Scientist: A phenylalanine with a tyrosine two places along its strand marks this site, on an RHS repeat-associated core domain-containing protein from Chryseobacterium indologenes. The binder is a helical minibinder of 63 residues.

The target sequence is MNHISIQYNYLNLPGKITQNSKVTDYTYRADGVKVRKVFGTETTDYLDGFQYTNSVLKFSPTAEGYFNMETGKYIYNYTDHLGNTRLSYTKNGAGLEIIEESNYYPFGLKHEGYNILTGNPAYNYKYNGKELQETGMYDYGARMYMPDLGRWGVVDPLAEQYRRYSPYNYTINNPI

The starting binder is EPRMTLEEYKEELRRELKEGFGMTEEQIEEIIEALDYAEENGKLSEEEVIEIMEEMIEFAKNQ

Here is the predicted structure of the unmutated complex.
């Protein structure tokens, strides 16, 4: 059983997530906009769609996908009618090159065994266009979505801000 | 140690994205518009926008 603990900050946003002794720390501006994530040795900085990993700019946002700074390639995303990224591709002269394919079980769990192409590891915006976190949850801001359970992690209204006796402190809600 | 104006950085960025990465004018303007939008709406400071442009210019020059 996955054991997940979420500590919330003064803005009532997730500030630290601990999952099986692995810690993800989030930093926000005063207005609630996420600006940093730390997981292990990896620091991600979020600058309004421009994204750094360990102080190196990895991608820039575009209208139809992103620009990969490391490869110099303009990446196009194909999204389905629910906004899920299914295919990422680039144009290389006369043709198209597929960069990544993503397929999903119901409730957004990604098919691991059928996605043989690797995309840009820093660009991880998949189900409903949301970023897949190292915890396996999708970041919808104040709520995290757990695709393996098909459920939302929400603040338990009965939770104490200082710690609970129970190590599991979120309430499951409606999935998308 | 002269510092460029924001508009001078944008002109250099346009040039380097085209020459270094072979971007079309439409692709370049998408990048510029994303930076403009972020600054105009207070999502990024002028300093942050300049840092991003400097790094993009450096990447493009090293192609």
């Amino acid at each position: 059983m996955n054991h997940i603990s979420i500590q919330y900050n003064y803005l009532n946003l997730p500030g630290k997530i601990t999952q099986n002794s692995k810690v993800t720390d989030y930093t926000y501006r005063a207005d609630g906009v996420k600006v940093r994530k730390v997981f292990g040795t990896e620091t991600t900085d979020y600058l309004d769609g421009f994204q750094y990993t360990n102080s190196v700019l990895k991608f820039s946002p575009t209208a139809e996908g992103y620009f990969n700074m490391e490869t110099g390639k303009y990446i196009y995303n194909y999204t389905d009618h629910l906004g899920n990224t299914r295919l990422s591709y680039t144009k290389n002269g006369a043709g198209l090159e597929i960069i990544e394919e993503s397929n999903y079980y119901p409730f957004g769990l990604k098919h691991e065994g059928y996605n043989i192409l690797t995309g840009n590891p820093a660009y991880n915006y998949k189900y409903n266009g949301k970023e897949l976190q190292e915890t396996g949850m999708y970041d919808y801001g104040a709520r995290m979505y757990m695709p393996d359970l098909g459920r939302w992690g929400v603040v338990d209204p009965l939770a104490e801000q200082y710690r609970r006796y129970s190590p599991y402190n979120y309430t499951i809600n409606n999935p998308i | 140690e002269p510092r460029m104006t924001l508009e001078e950085y944008k002109e250099e960025l346009r040039r380097e994205l085209k020459e270094g990465f072979g971007m079309t004018e439409e692709q370049i303007e998408e990048i510029i518009e994303a930076l403009d939008y972020a600054e105009e709406n207070g999502k990024l400071s002028e300093e942050e926008v300049i840092e991003i442009m400097e790094e993009m210019i450096e990447f493009a020059k090293n192609q």

Colleague: All the structures and binding effects here come from computation, and none is a laboratory measurement. The starting binder has no reliably predicted position on the target.

Scientist: What does M56L do, in the binder's third helix?

Colleague: It is predicted to weaken binding. Leucine is branched and less flexible than methionine, but neither version docks convincingly, so contacts cannot explain the difference. The start remains the running best.

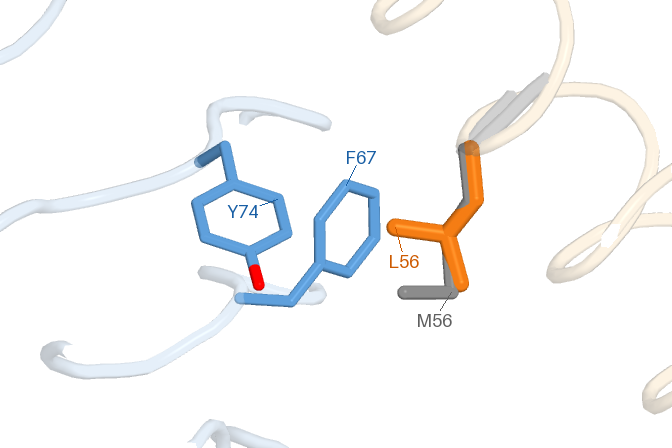
M56L near target Phe67 and Tyr74, with the old binder overlaid on the new pose, the old side chain gray, the new one orange and target residues blue. In every panel, a dashed line is a polar contact in that particular model; some don't hold up in repeat predictions, and the text doesn't count them.

Scientist: And E51K, in the same helix?

Colleague: Predicted affinity rises, and this becomes the running best. The binder now takes up a definite position, although its Lys51 makes no lasting contact with the target. The benefit may be indirect: reversing a charge on this very acidic binder could ease repulsion among its own glutamates.

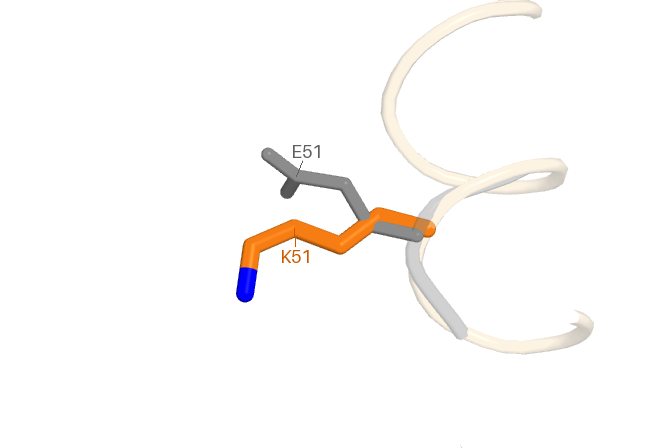
E51K, with no target residue near enough to be drawn.

Scientist: What about A34K, in the second helix?

Colleague: Predicted binding is much weaker. Binder Ala34 rests against target Phe50, and with lysine the docking becomes uncertain. A methyl group lets a helix lie close to an aromatic ring, where a long, charged side chain probably has no room. Alanine stays.

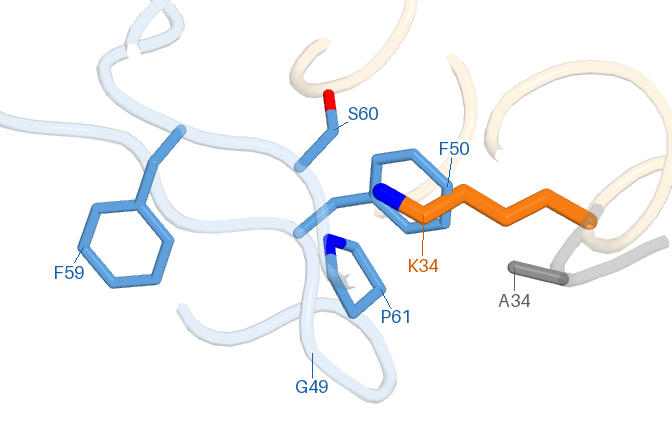
A34K superposed on the earlier pose, near target Phe50, Ser60 and Pro61.

Scientist: How does K43R fare, in the loop between the second and third helices?

Colleague: Predicted affinity is essentially unchanged. Binder Lys43 lies against target Asp48 and has a backbone hydrogen bond to target Arg29. Arginine keeps both and adds a salt bridge with Asp48. Such a pair may gain little when water competes for both charges. The running best keeps lysine.

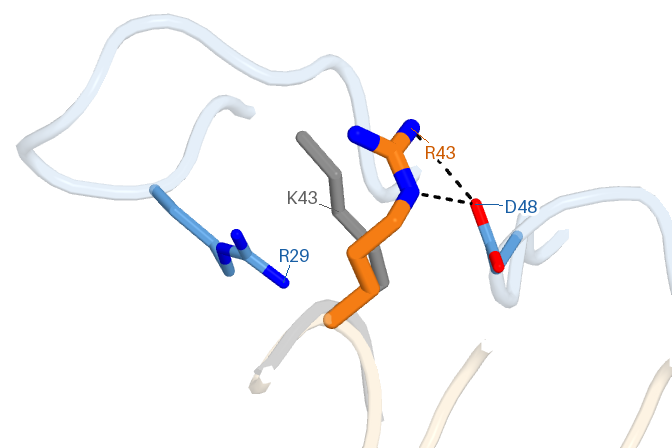
K43R with target Arg29 and Asp48.

Scientist: What happens with Y37F, back in the second helix?

Colleague: It is predicted to impair binding, so it is dropped. Binder Tyr37 only grazes target Asp48, yet without its hydroxyl the binder has no clear placement. So light a contact hardly explains that, though the position may prefer a polar group.

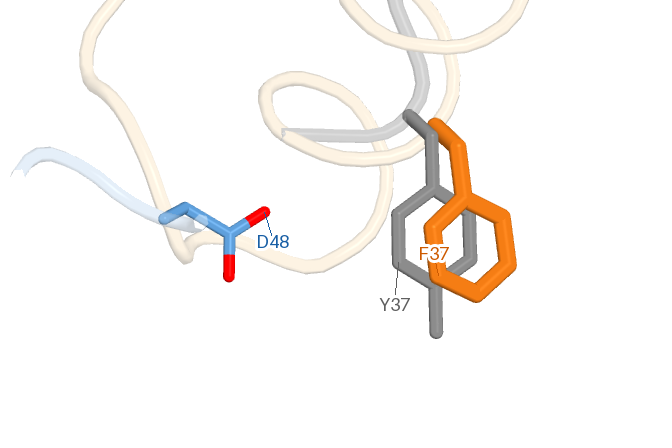
Y37F beside target Asp48.

Scientist: Suppose the loop mutation is paired with one in the third helix, K43R+F59A?

Colleague: Predicted binding stays about level, and neither mutation is kept. Binder Arg43 again adds its salt bridge with target Asp48. Binder Phe59 lies against target Met69, which alanine scarcely reaches, while binder Glu30 gains a contact with target Thr62. Since K43R alone is also neutral, the ring seems dispensable in this design, or the new contact offsets its loss.

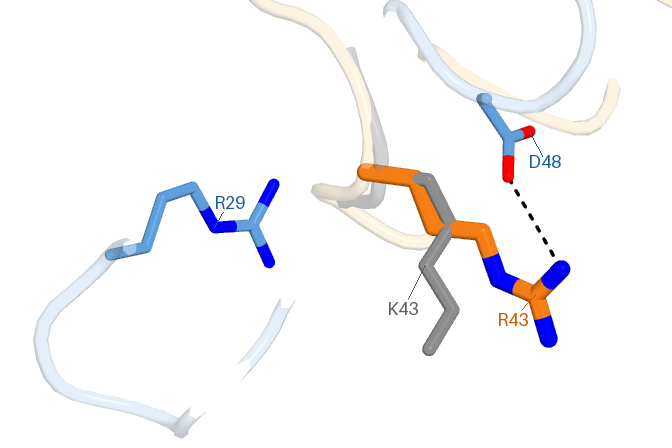
K43R in the double variant, with target Arg29 and Asp48.

Scientist: What does E48W do, early in the third helix?

Colleague: Predicted affinity falls sharply. Binder Glu48 touches target Leu47, and with tryptophan no dependable pose emerges. A hydrophobic ring might seem a good partner for leucine, but glutamate can offer its methylene groups while leaving its charge in water. The rigid indole may simply not fit. Glutamate stays.

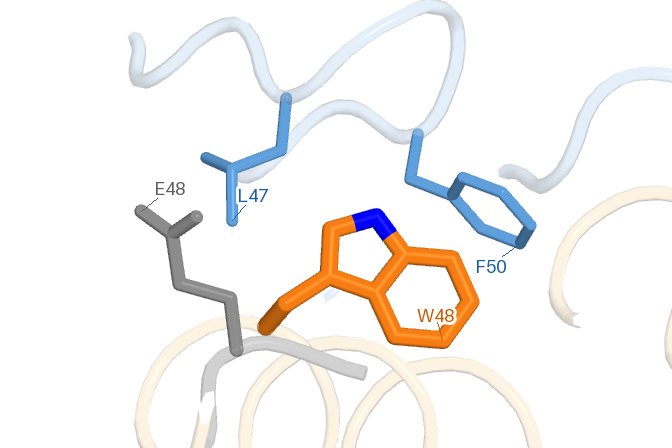
E48W superposed on the earlier pose, near target Leu47 and Phe50.

Scientist: And I52Y, one turn further along?

Colleague: That is predicted to destabilize the complex severely, and it is discarded. Binder Ile52 nestles among target Leu47, Phe50 and Tyr52, a hydrophobic patch well suited to a compact aliphatic side chain. With tyrosine the binder no longer settles, probably because the ring is too long for the space.

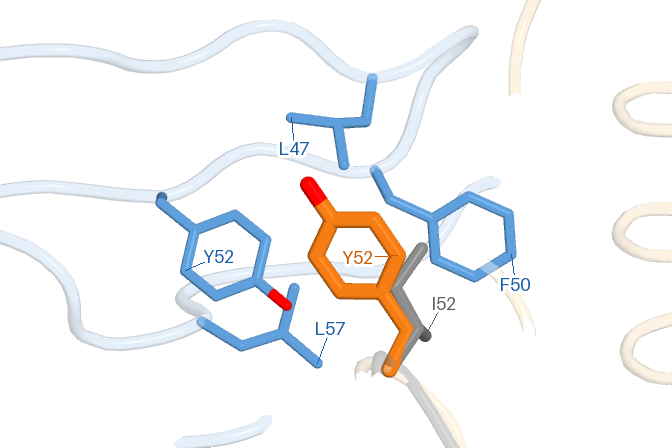
I52Y superposed on the earlier pose, among target Leu47, Phe50, Tyr52 and Leu57.

Scientist: What about Q27E, near the start of the second helix?

Colleague: It is predicted to weaken binding greatly. Binder Gln27 sits against target Tyr74, whereas the glutamate variant cannot be placed with confidence. The two side chains have nearly the same shape, so the likely trouble is the added negative charge or the lost hydrogen bond donor. Glutamine stays.

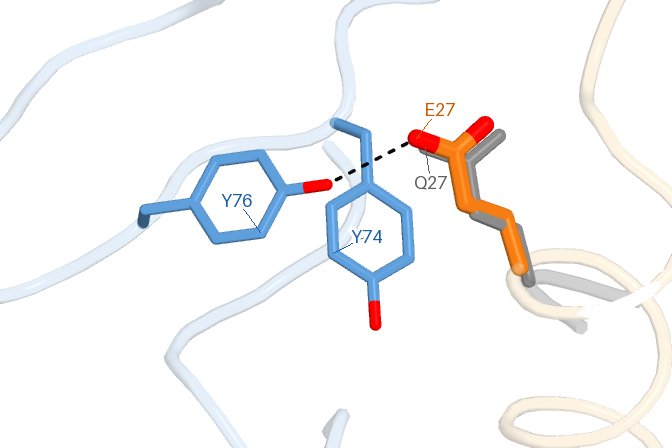
Q27E with target Tyr74 and Tyr76.

Scientist: How does E48I+E55I do, with both mutations in the third helix?

Colleague: Predicted binding is far weaker, and both are rejected. Binder Glu48 contacts target Leu47, and binder Glu55 both leans on target Tyr52 and hydrogen bonds to it. With the two isoleucines, the docking is unresolved. Isoleucine cannot make that hydrogen bond, which is a plausible cost, but the pair does not tell us which mutation is responsible.

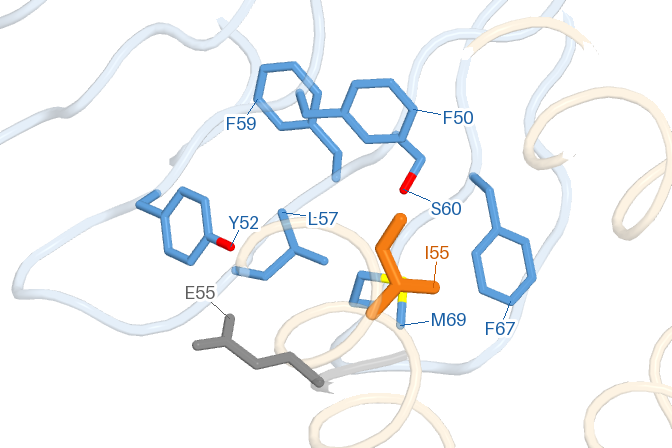
E55I in the double variant, superposed on the earlier pose near target Phe50, Tyr52 and Leu57.

Scientist: What does I52W give?

Colleague: A steep fall in predicted affinity. The contacts of binder Ile52 with target Leu47, Phe50 and Tyr52 give way to an uncertain pose, as they do with tyrosine. Both aromatic replacements fare badly, which suggests that fit matters more here than extra hydrophobic surface. Isoleucine stays.

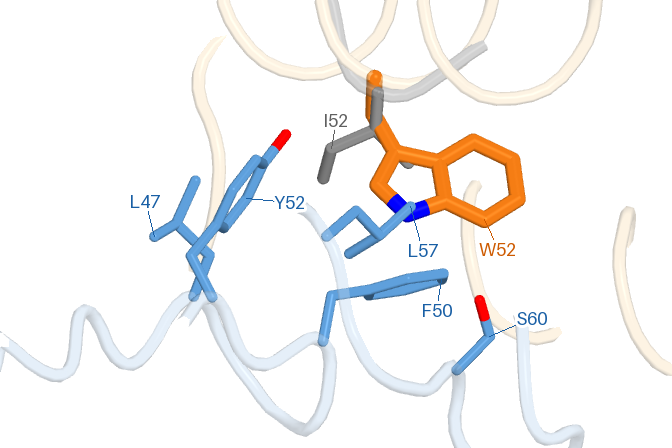
I52W superposed on the earlier pose, among target Leu47, Phe50 and Tyr52.

Scientist: And F21I, in the first helix?

Colleague: This is predicted to strengthen binding, and it joins E51K in the running best. Binder Phe21 touches target Phe67 and Gly72, while isoleucine keeps only Phe67. Elsewhere, though, binder Met56 and Phe59 both reach target Phe67, and binder Gln27 gains a hydrogen bond to target Tyr76. The smaller side chain may let its neighbors close in around the target's ring.

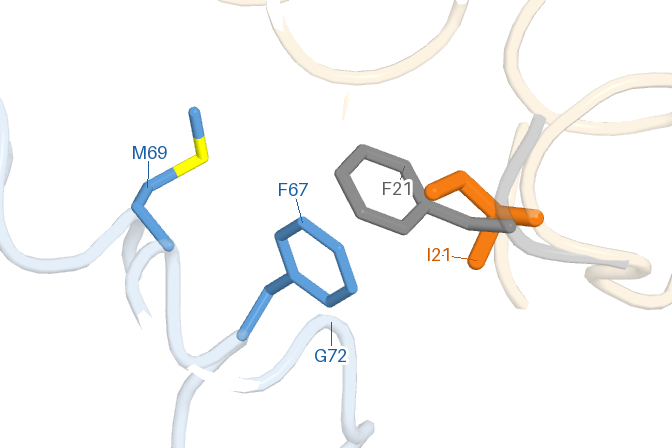
F21I with target Phe67, Met69 and Gly72.

Scientist: What about M56W on that background?

Colleague: It is predicted to impair binding badly. Binder Met56 now fits against target Phe67 and Met69, and with tryptophan the binder loses its defined position. Methionine can bend to suit the space between them, whereas a broad indole probably pushes the surfaces apart. The mutation is not kept.

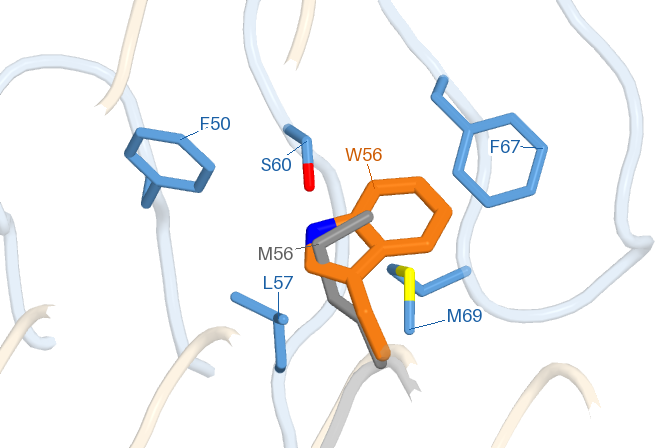
M56W superposed on the earlier pose, near target Leu57, Phe67 and Met69.

Scientist: How does L44R fare, in the loop before the third helix?

Colleague: Predicted affinity drops a long way. Binder Leu44 covers target Leu47 and Asp48, and the arginine variant has no trustworthy pose. Although arginine could in principle pair with the aspartate, it gives up a compact hydrophobic contact and may bring its charge too near target Arg29. Leucine stays.

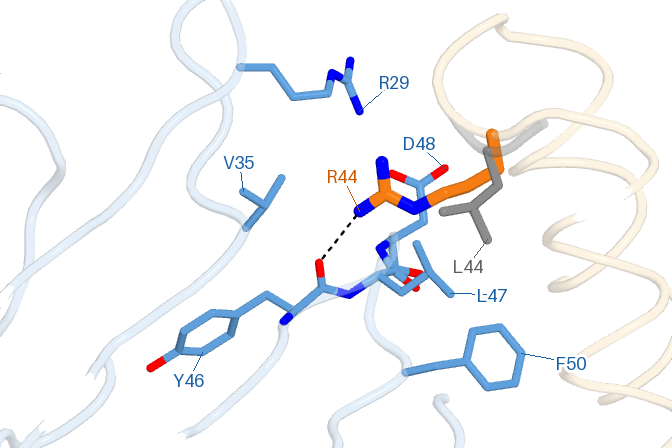
L44R with target Arg29, Leu47 and Asp48.

Scientist: What happens with Q27N?

Colleague: Predicted binding is much weaker, so glutamine stays again. Like binder Gln27, the asparagine touches target Tyr74 and hydrogen bonds to target Tyr76. What disappears is the hydrogen bond from binder Glu30 to the backbone of target Ala63. The shorter amide may shift the helix to reach its partners, though that one lost bond may not explain so large an effect.

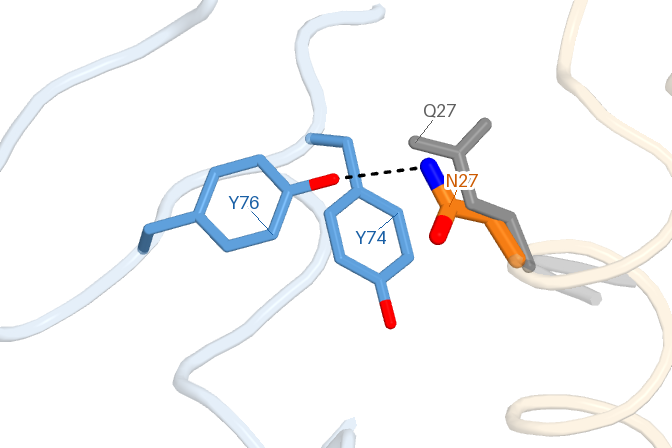
Q27N with target Tyr74 and Tyr76.

Scientist: And E55D, in the third helix?

Colleague: It is predicted to stabilize the complex, and it enters the running best. Binder Asp55 keeps glutamate's hydrogen bond and close contact with target Tyr52. Meanwhile binder Gln27 loses its bond to target Tyr76, and binder Met56 loses touch with target Phe67, so the contacts do not account for the gain. Perhaps a shorter side chain gives up less freedom in making the same bond.

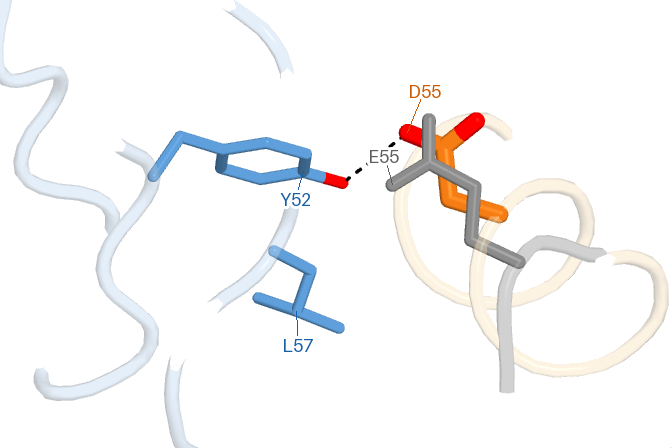
E55D with target Tyr52 and Leu57.

Scientist: What does D55N then do?

Colleague: Predicted affinity falls heavily. Binder Asp55 holds target Tyr52 through packing and a hydrogen bond, but with asparagine the placement becomes doubtful. The size hardly changes, so the carboxylate seems to matter, plausibly as a stronger acceptor for the tyrosine hydroxyl. Aspartate is retained.

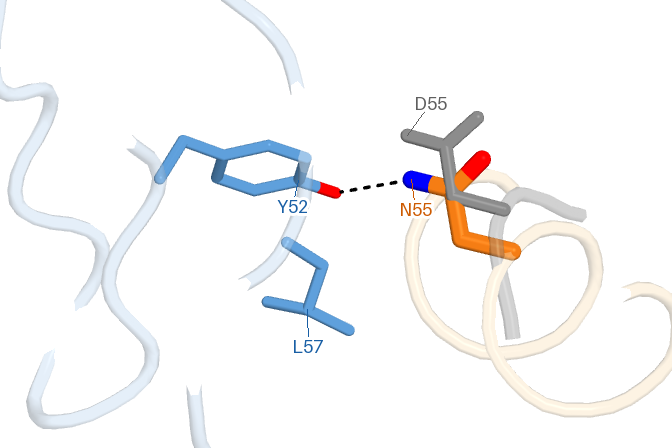
D55N with target Tyr52 and Leu57.

Scientist: What about Y37S+M56L, across the second and third helices?

Colleague: The pair is predicted to improve binding, and both mutations are carried forward. Neither tyrosine nor serine at binder position 37 has a persistent target contact here. Binder Leu56 keeps methionine's contact with target Met69 and adds target Leu57, a natural hydrophobic match. Still, M56L alone weakens predicted binding in the starting design, so its effect may depend on context, and neither mutation can take the credit alone.

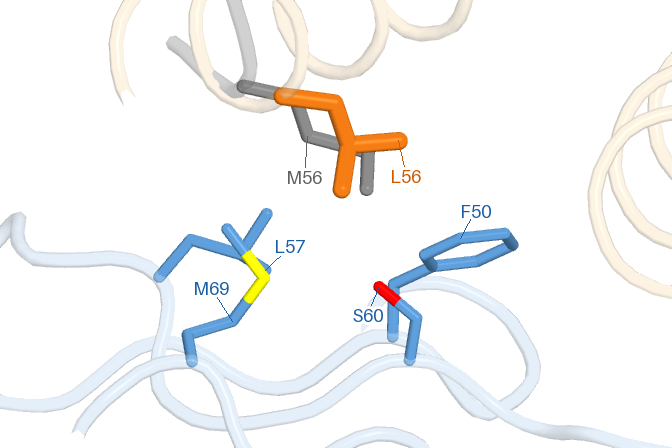
M56L in the double variant, with target Phe50, Leu57 and Met69.

Scientist: And F59V, in the third helix?

Colleague: Predicted binding is weaker, and phenylalanine stays. Binder Phe59 spans target Phe67, Met69 and Gly72, while valine reaches only Met69. Binder Glu30 also loses its contact and backbone hydrogen bond with target Ala63. Alanine is tolerated here in K43R+F59A, but in that earlier design the ring touches only Met69, so it probably matters more now that it covers more.

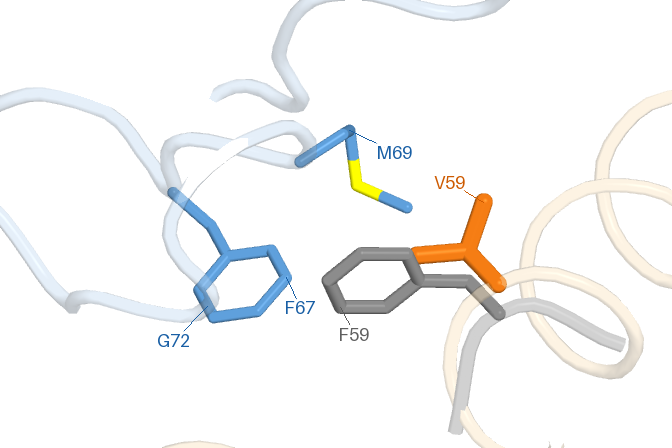
F59V with target Phe67, Met69 and Gly72.

Scientist: Which design comes out best overall?

Colleague: The one carrying F21I+Y37S+E51K+E55D+M56L. Its predicted binding is far stronger than that of the start, and its interface is modelled with confidence.

Its sequence is EPRMTLEEYKEELRRELKEGIGMTEEQIEEIIEALDSAEENGKLSEEEVIKIMEDLIEFAKNQ

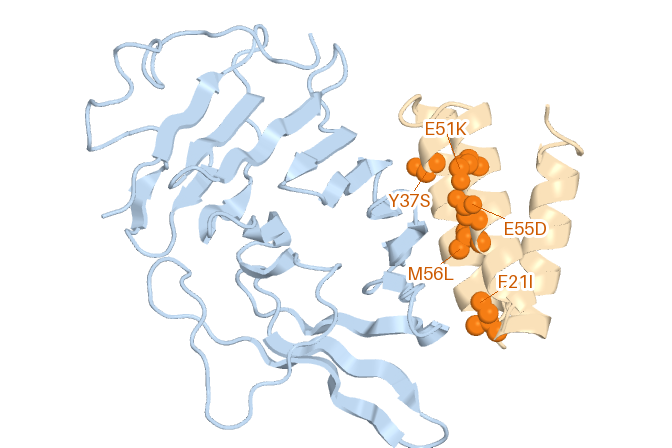
The whole final complex, with the target pale blue, the binder pale orange and the side chains that differ from the start as orange spheres.

Scientist: So what does this target want from a binder?

Colleague: The predictions favor closely fitted hydrophobic side chains over its strands. Around target Leu47, Phe50 and Tyr52, that means a small Ala34 and the aliphatic Leu35, Leu44 and Ile52 on the binder. Around target Leu57, Phe67 and Met69, it means binder Ile21, Met23 and Leu56, with the ring of Phe59.

They also favor polar groups of particular length and charge: binder Asp55 at target Tyr52, Gln27 against target Tyr74, and Glu30 bonding to target Tyr74 and the Ala63 backbone. Binder Glu48 is best left beside target Leu47, and Lys51 is preferred despite making no steady contact. Binder position 43 accepts lysine or arginine.

On the binder, the predictions argue against large aromatics at 48, 52 and 56, long positive side chains at 34 and 44, a shorter or charged replacement for Gln27, loss of the carboxylate at 55, and valine at 59 once the ring there reaches target Phe67.